The target is an N-acetyltransferase domain-containing protein from Pseudomonadota.

Target sequence: MTLRPGWIEDAPALARAVAHECVAMKLARLPWPYDLVDAETFLAMPVARDEASCLIFAHDLSDAPILIGGCGIHRGDDGPEFGYWLTPAAWGRGYATEAGRAMLGIARWGLGHRRLTAHPHDDNPASARVLRKLGFIATGRHDARFSRARGGLVPSVGYAITLDDAEVEPPRMAA

Starting minibinder sequence: MPPPSAEELLRQAREAVEEFKANPQPEGFENVLMVQLHRIFIAYAEELGLEATESDYNRFIEEVAPDLPILRAR

The predicted pose of the binder on its target:
């Protein structure tokens, strides 16, 4: 599996991979319905100095790399925030944890972050399990957070991780 | 502060590449350099009035890191 930044040429594959209602309903920022123009808009957005946006490619599902998801670091209300998604066909295979470890390395060494947050919806226990595998710890806060796809506030659970040199593994995406 | 020129952005990219090559890196840290170069290239393309395409990024990488083809898009 590999991570790389997205390009406008990725828009058709991105739209096909992410345009599932069950994916959109678990994310805060993804619109629903989702079409090619949404993917083009997303891929054309500038990325801030303290942010990152990558696409996730699986190498073990086909002869060629397949786009299976995305992950990144964006500005949140409580500091830099980690987020990810996978296309449904890629769920339950360890890709999210592997991609997350690589993104934590990018956040620490490329962006200089010492702490990340994450805010999965309450009805997304699979995402919470991924966060715990990555070393995120529940903060004890529960907040309502806006979801574009749901059109309103959704109960969400706060998680945080401290990134120091001894606790952050190097990215393994090239292997 | 004024926005950096295209020439300054090329210099920043070359510095990032040289720093990466000069320092021992654990395996897989190419993604860190890729993220940095992606951000610089987006600003570079904007300054030149280019659409930030994969093919223009690959040309940019050929200019600033010809000996690191793993940095090319895809």
């Amino acid at each position: 599996m590999t991570l790389r930044p997205g390009w406008i040429e990725d828009a058709p594959a991105l739209a096909r991979a992410v345009a599932h209602e069950c994916v959109a309903m678990k994310l805060a920022r993804l619109p629903w319905p989702y079409d090619l123009v949404d993917a083009e808009t997303f891929l054309a957005m500038p990325v801030a100095r303290d942010e990152a946006s990558c696409l996730i490619f699986a190498h073990d599902l086909s002869d060629a790399p397949i786009l299976i998801g995305g992950c990144g670091i964006h500005r949140g209300d409580d500091g830099p925030e980690f987020g990810y998604w996978l296309t449904p066909a890629a769920w339950g295979r360890g890709y999210a944890t592997e991609a997350g470890r690589a993104m934590l390395g990018i956040a620490r060494w490329g962006l200089g972050h010492r702490r990340l947050t994450a805010h999965p919806h309450d009805d997304n226990p699979a995402s919470a399990r991924v966060l715990r595998k990555l070393g995120f710890i529940a903060t004890g806060r529960h907040d309502a957070r806006f979801s574009r796809a749901r059109g309103g506030l959704v109960p969400s659970v706060g998680y945080a991780i401290t990134l120091d040199d001894a606790e952050v593994e190097p990215p393994r995406m090239a292997a | 502060m004024p926005p950096p020129s295209a020439e300054e952005l090329l210099r920043q990219a070359r510095e990032a590449v040289e720093e990466f090559k000069a320092n021992p890196q654990p395996e897989g840290f190419e993604n860190v350099l890729m993220v940095q170069l992606h951000r610089i290239f987006i600003a570079y393309a904007e300054e030149l009035g280019l659409e930030a395409t994969e093919s223009d990024y690959n040309r940019f990488i050929e200019e600033v890191a010809p000996d690191l083809p793993i940095l090319r898009a895809r």

Every structure and outcome here reflects a computed view of the interface, not a laboratory measurement.

## Mutant 1

What do V32Q, in the binder's second helix, and A52M, in the following loop, do to the starting design?

Prediction: They are expected to hurt. Neither version settles reliably on the target, so contacts cannot explain why. The starting sequence remains the working design.

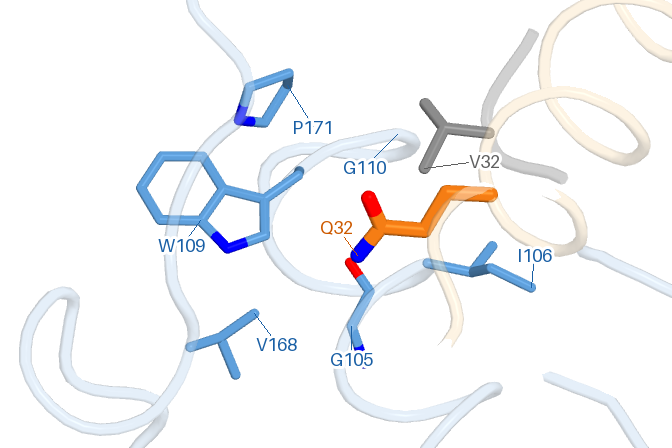
V32Q near target I106 and W109, with the old side chain gray, the new one orange and target residues blue. Here and below, any dashes link polar atoms that lie close in one sampled model; the text counts only contacts that most of the models share.

## Mutant 2

What about H38R in binder helix 2 with E54M in helix 3?

Prediction: The pair is predicted to be highly beneficial and enters the working design. A well-defined pose emerges: R38 rests against target P5 and W7 and hydrogen-bonds to the G6 backbone. M54 lies against target W7 and E9, its backbone hydrogen-bonding to E9. Removing a negative charge beside E9 plausibly helps, though either substitution could drive the gain.

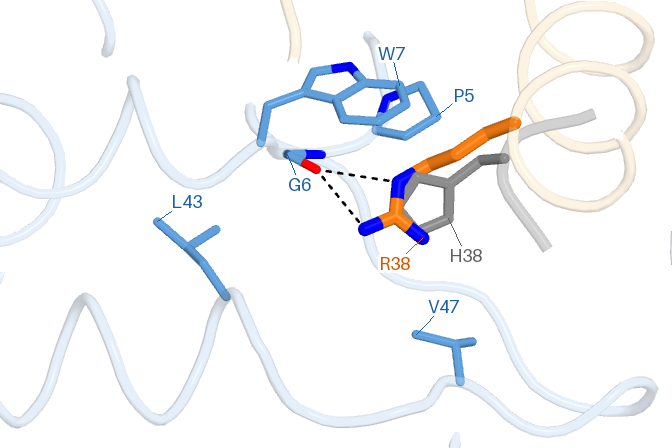
H38R beside target P5, G6 and W7.

## Mutant 3

How does the binder respond to Q36F in helix 2 and R74W at its C-terminus?

Prediction: The combination is predicted to be deleterious and is dropped. F36 sits more fully against target M173, and W74 keeps its backbone hydrogen bond to target R4 while adding packing against T2, R4 and P65. Elsewhere, binder S55 loses its backbone hydrogen bond to target E9, which may outweigh those additions.

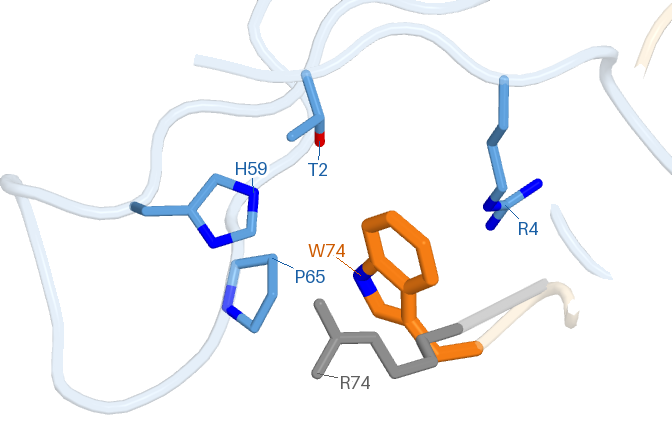
R74W near target T2, R4 and P65.

## Mutant 4

What follows from E19D, F41S and Y57F, one in each binder helix?

Prediction: These are expected to hurt, so the working design stands. Position 19 loses its faint contact with the target's tail, while F57 meets target W7 as tyrosine does. S41 only grazes W7, making the loss of phenylalanine's aromatic packing a likely contributor.

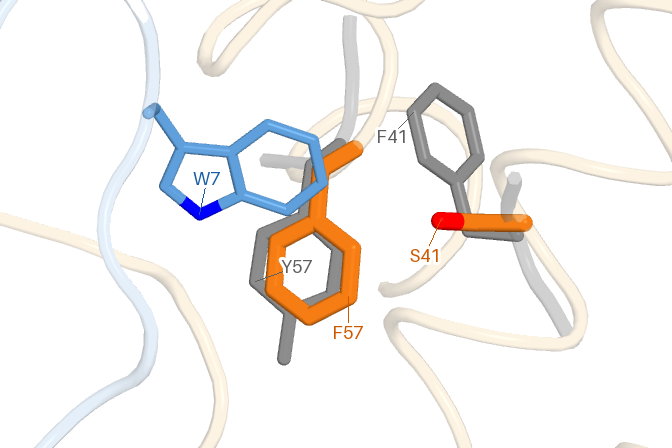
Y57F and F41S around target W7.

## Mutant 5

How do E19Y, Q36M and M54N, spread over the same helices, fare?

Prediction: They are predicted to be strongly deleterious and are discarded. Y19 and M36 pack against target P171 and M173, respectively, and N54 keeps methionine's contacts with target W7 and E9. The contacts show no clear cause, although a polar amide may suit the tryptophan less well.

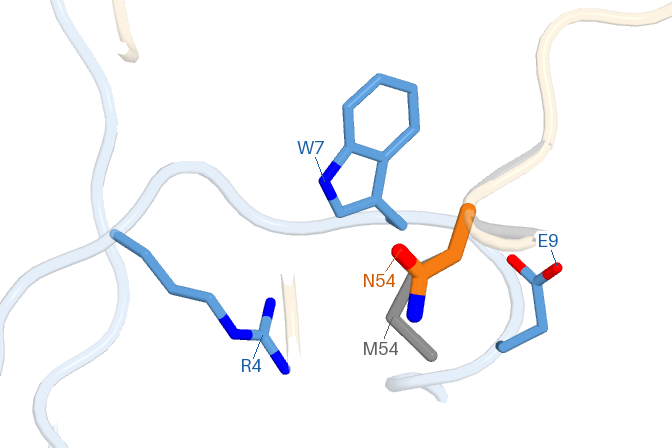
M54N beside target W7 and E9.

## Mutant 6

What happens with P26D, in the loop before binder helix 2, and V32I within that helix?

Prediction: The pair is expected to help and is carried forward. Where valine meets only target I106, the larger isoleucine also reaches G105, P171 and M173. D26 has no stable contact, and binder F29 leaves target W109. Broader nonpolar packing may explain the gain, but neither substitution is tested alone.

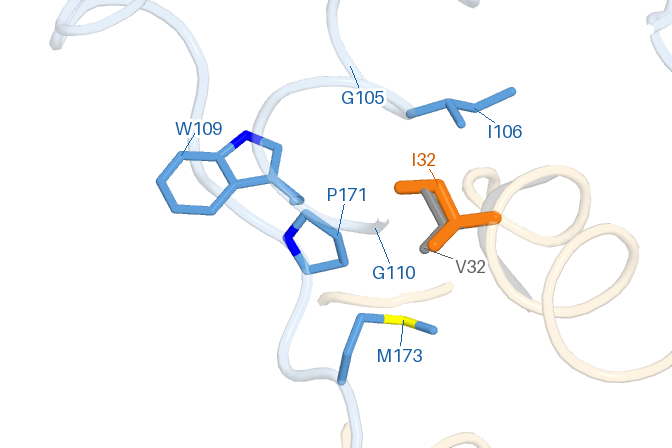
V32I among target G105, I106, P171 and M173.

## Mutant 7

What is the effect of E30K and R39K in binder helix 2, plus V64I in helix 3?

Prediction: A large benefit is predicted, and all three join the working design. Whereas R39 leans on target R49, K39 hydrogen-bonds to the backbones of target A48, R49 and E51, a loop whose carbonyls probably suit lysine's compact charged tip. K30 just brushes target L3, and I64 makes no lasting contact.

Binder A22, N23 and I32 also gain contacts with target A174, R172 and W109, respectively, while binder F29 leaves target P171. The benefit may therefore be spread across the interface.

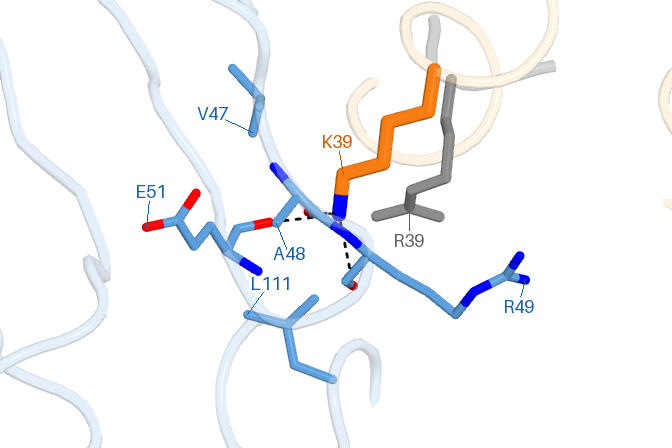
R39K at the target loop containing A48, R49 and E51.

## Mutant 8

What if the binder takes the loop substitutions D26P and A73D, with Y57T in helix 3?

Prediction: This is expected to hurt badly and is not kept. The mutant can no longer be placed reliably. In the working design, D26 forms a salt bridge with target R172, Y57 lies against target W7, and A73 meets target R4. Disrupting any of these could contribute.

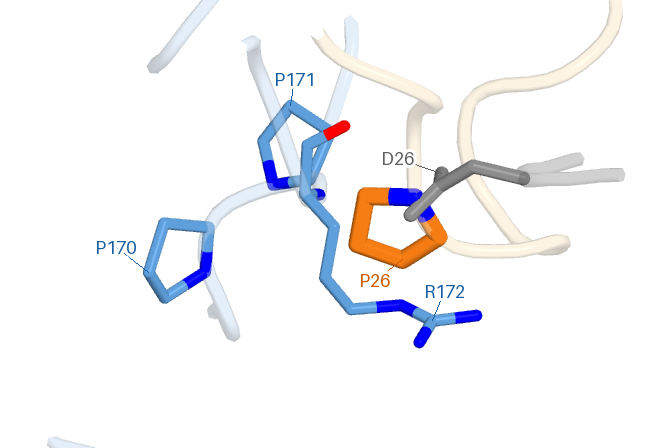
D26P near target P171 and R172, with the mutant overlaid on the working design's pose.

## Mutant 9

What do A73W and R74E do at the binder's C-terminus?

Prediction: They are predicted to be deleterious, leaving the working design unchanged. W73 still meets target R4, but position 74 loses its backbone hydrogen bond to that arginine. This loss may outweigh new packing by binder M34, V35 and K39.

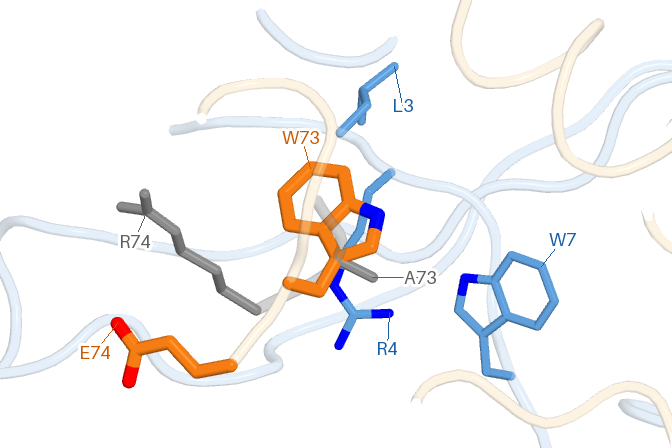
A73W and R74E near target L3, R4 and W7.

## Mutant 10

How about F29M in binder helix 2 with M54D in helix 3?

Prediction: A strongly deleterious effect is predicted, and neither is retained. Position 29 shifts from target M173 to P171. D54 puts a negative charge near target E9, and binder S55 loses its hydrogen bonds to that glutamate, suggesting that repulsion unsettles the patch.

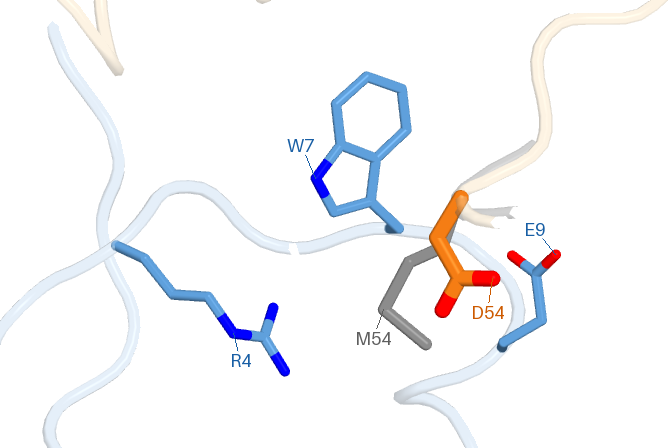
M54D next to target W7 and E9.

## Mutant 11

What comes of A22M in binder helix 1 and T53R just before helix 3?

Prediction: The pair is predicted to be neutral and is not adopted. M22 still touches target A174. R53 keeps contact with target I8 and adds a salt bridge to E9, but binder S55 loses a hydrogen bond to E9, so the changes may cancel.

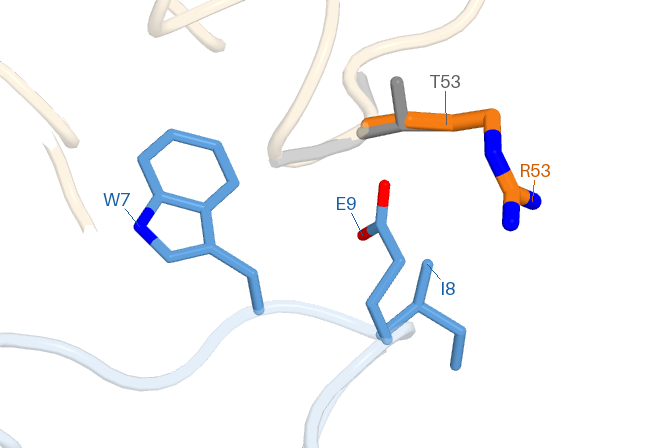
T53R beside target I8 and E9.

## Mutant 12

Where do A22S and I32V, in binder helices 1 and 2, lead?

Prediction: Little change is expected, and the working design stays. S22 only skims target M173 and A174, while V32 retains isoleucine's contacts with target I106, W109 and G110. Either branched side chain appears adequate in this background.

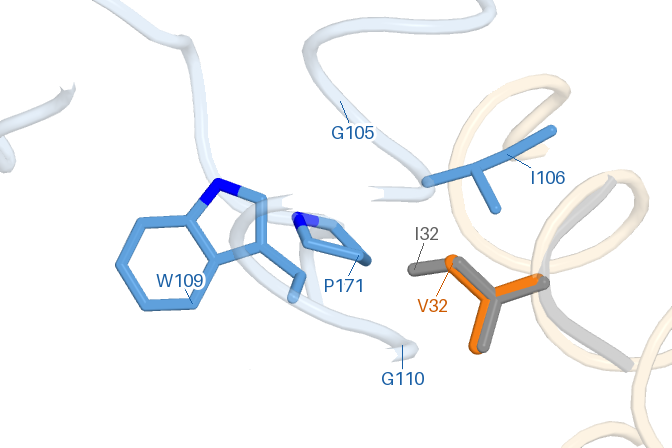
I32V against target I106, W109 and G110.

## Mutant 13

What results from R38M in binder helix 2 and T53H in the next loop?

Prediction: Together they are expected to hurt and are set aside. M38 preserves packing against target P5 and W7 but cannot make arginine's hydrogen bonds to the target backbone at G6 and L43. H53 makes only glancing contacts, and binder S55 loses its hydrogen bonds to target E9. Both sets of lost bonds may matter.

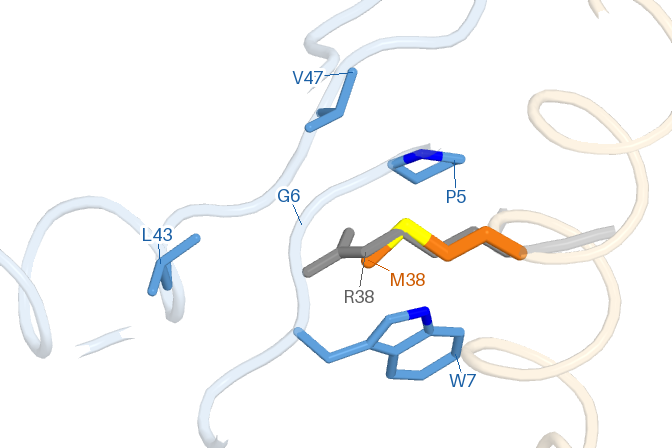
R38M near target P5, G6, W7 and L43.

## Mutant 14

How do K39E and M54E, in binder helices 2 and 3, affect the design?

Prediction: This mutant is predicted to be deleterious and is dropped. E39 touches target V47 but lacks lysine's hydrogen bonds to that loop, while E54 brings like charge near target E9 and D10. Lost bonding and repulsion are both plausible causes.

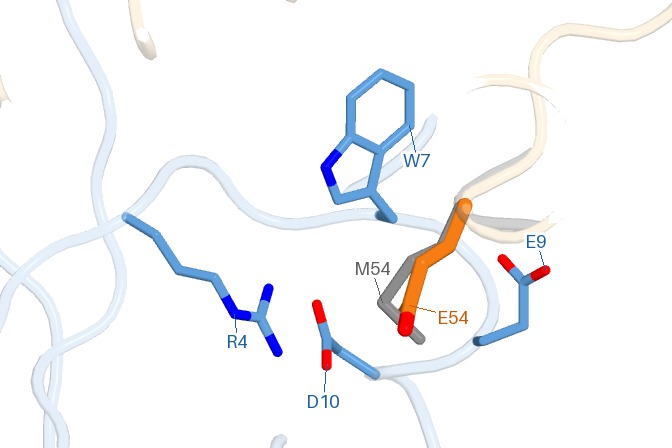
M54E near target W7, E9 and D10.

## Mutant 15

What do the binder loop substitutions D26V and A73S bring?

Prediction: They are expected to hurt and are not kept. V26 still meets target P171 but loses the salt bridge and hydrogen bond to R172, and binder A22 and N23 lose contacts with the same tail. S73 trades packing against target R4 for a hydrogen bond to W7. The loosened tail seems the likelier cause.

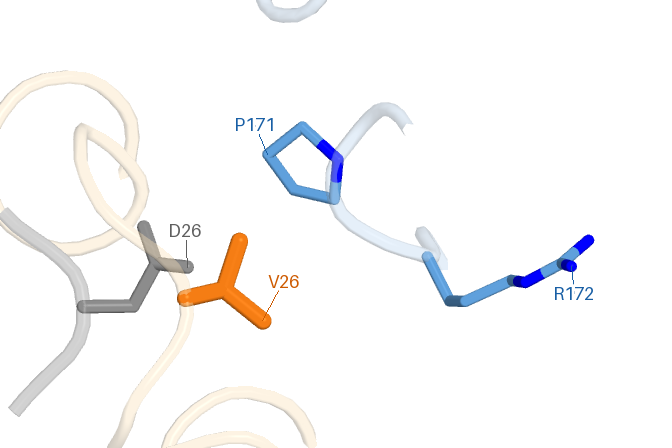
D26V beside target P171 and R172.

## The resulting design

Mutant 7 is the best overall, with a confidently modelled interface and a large predicted improvement over the start. It carries P26D, E30K, V32I, H38R, R39K, E54M and V64I.

Final sequence: MPPPSAEELLRQAREAVEEFKANPQDEGFKNILMVQLRKIFIAYAEELGLEATMSDYNRFIEEIAPDLPILRAR

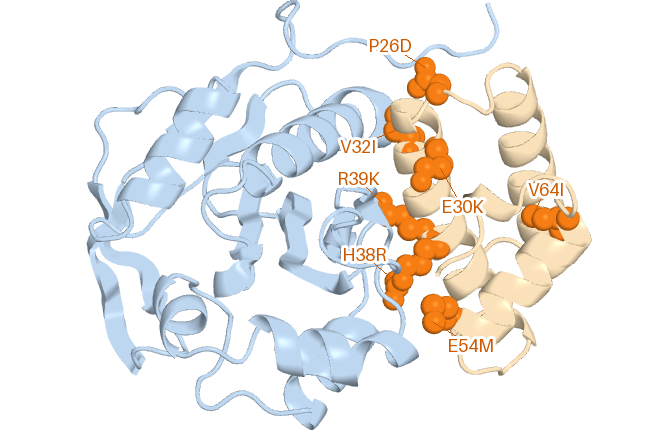
The final complex, with the target pale blue, the binder pale orange and side chains that differ from the start as orange spheres.

## What does this target want from a binder?

The predictions favor nonpolar and aromatic packing around target W7, supplied by binder F41, M54 and Y57, with binder S55 hydrogen-bonding to target E9. They favor arginine at binder position 38 and lysine at 39 to donate hydrogen bonds to the target backbone, and isoleucine or valine at 32 to cover target I106 and W109. Aspartate at binder position 26, supported by N23, holds target R172.

Mutants fare worse with acidic or small polar residues at binder position 54, small side chains at 41 or 57, methionine at 38, glutamate at 39, or replacements for D26 or R74. Added bulk and extra contacts do not ensure a predicted gain. Because substitutions always come in groups, each of these preferences remains an inference.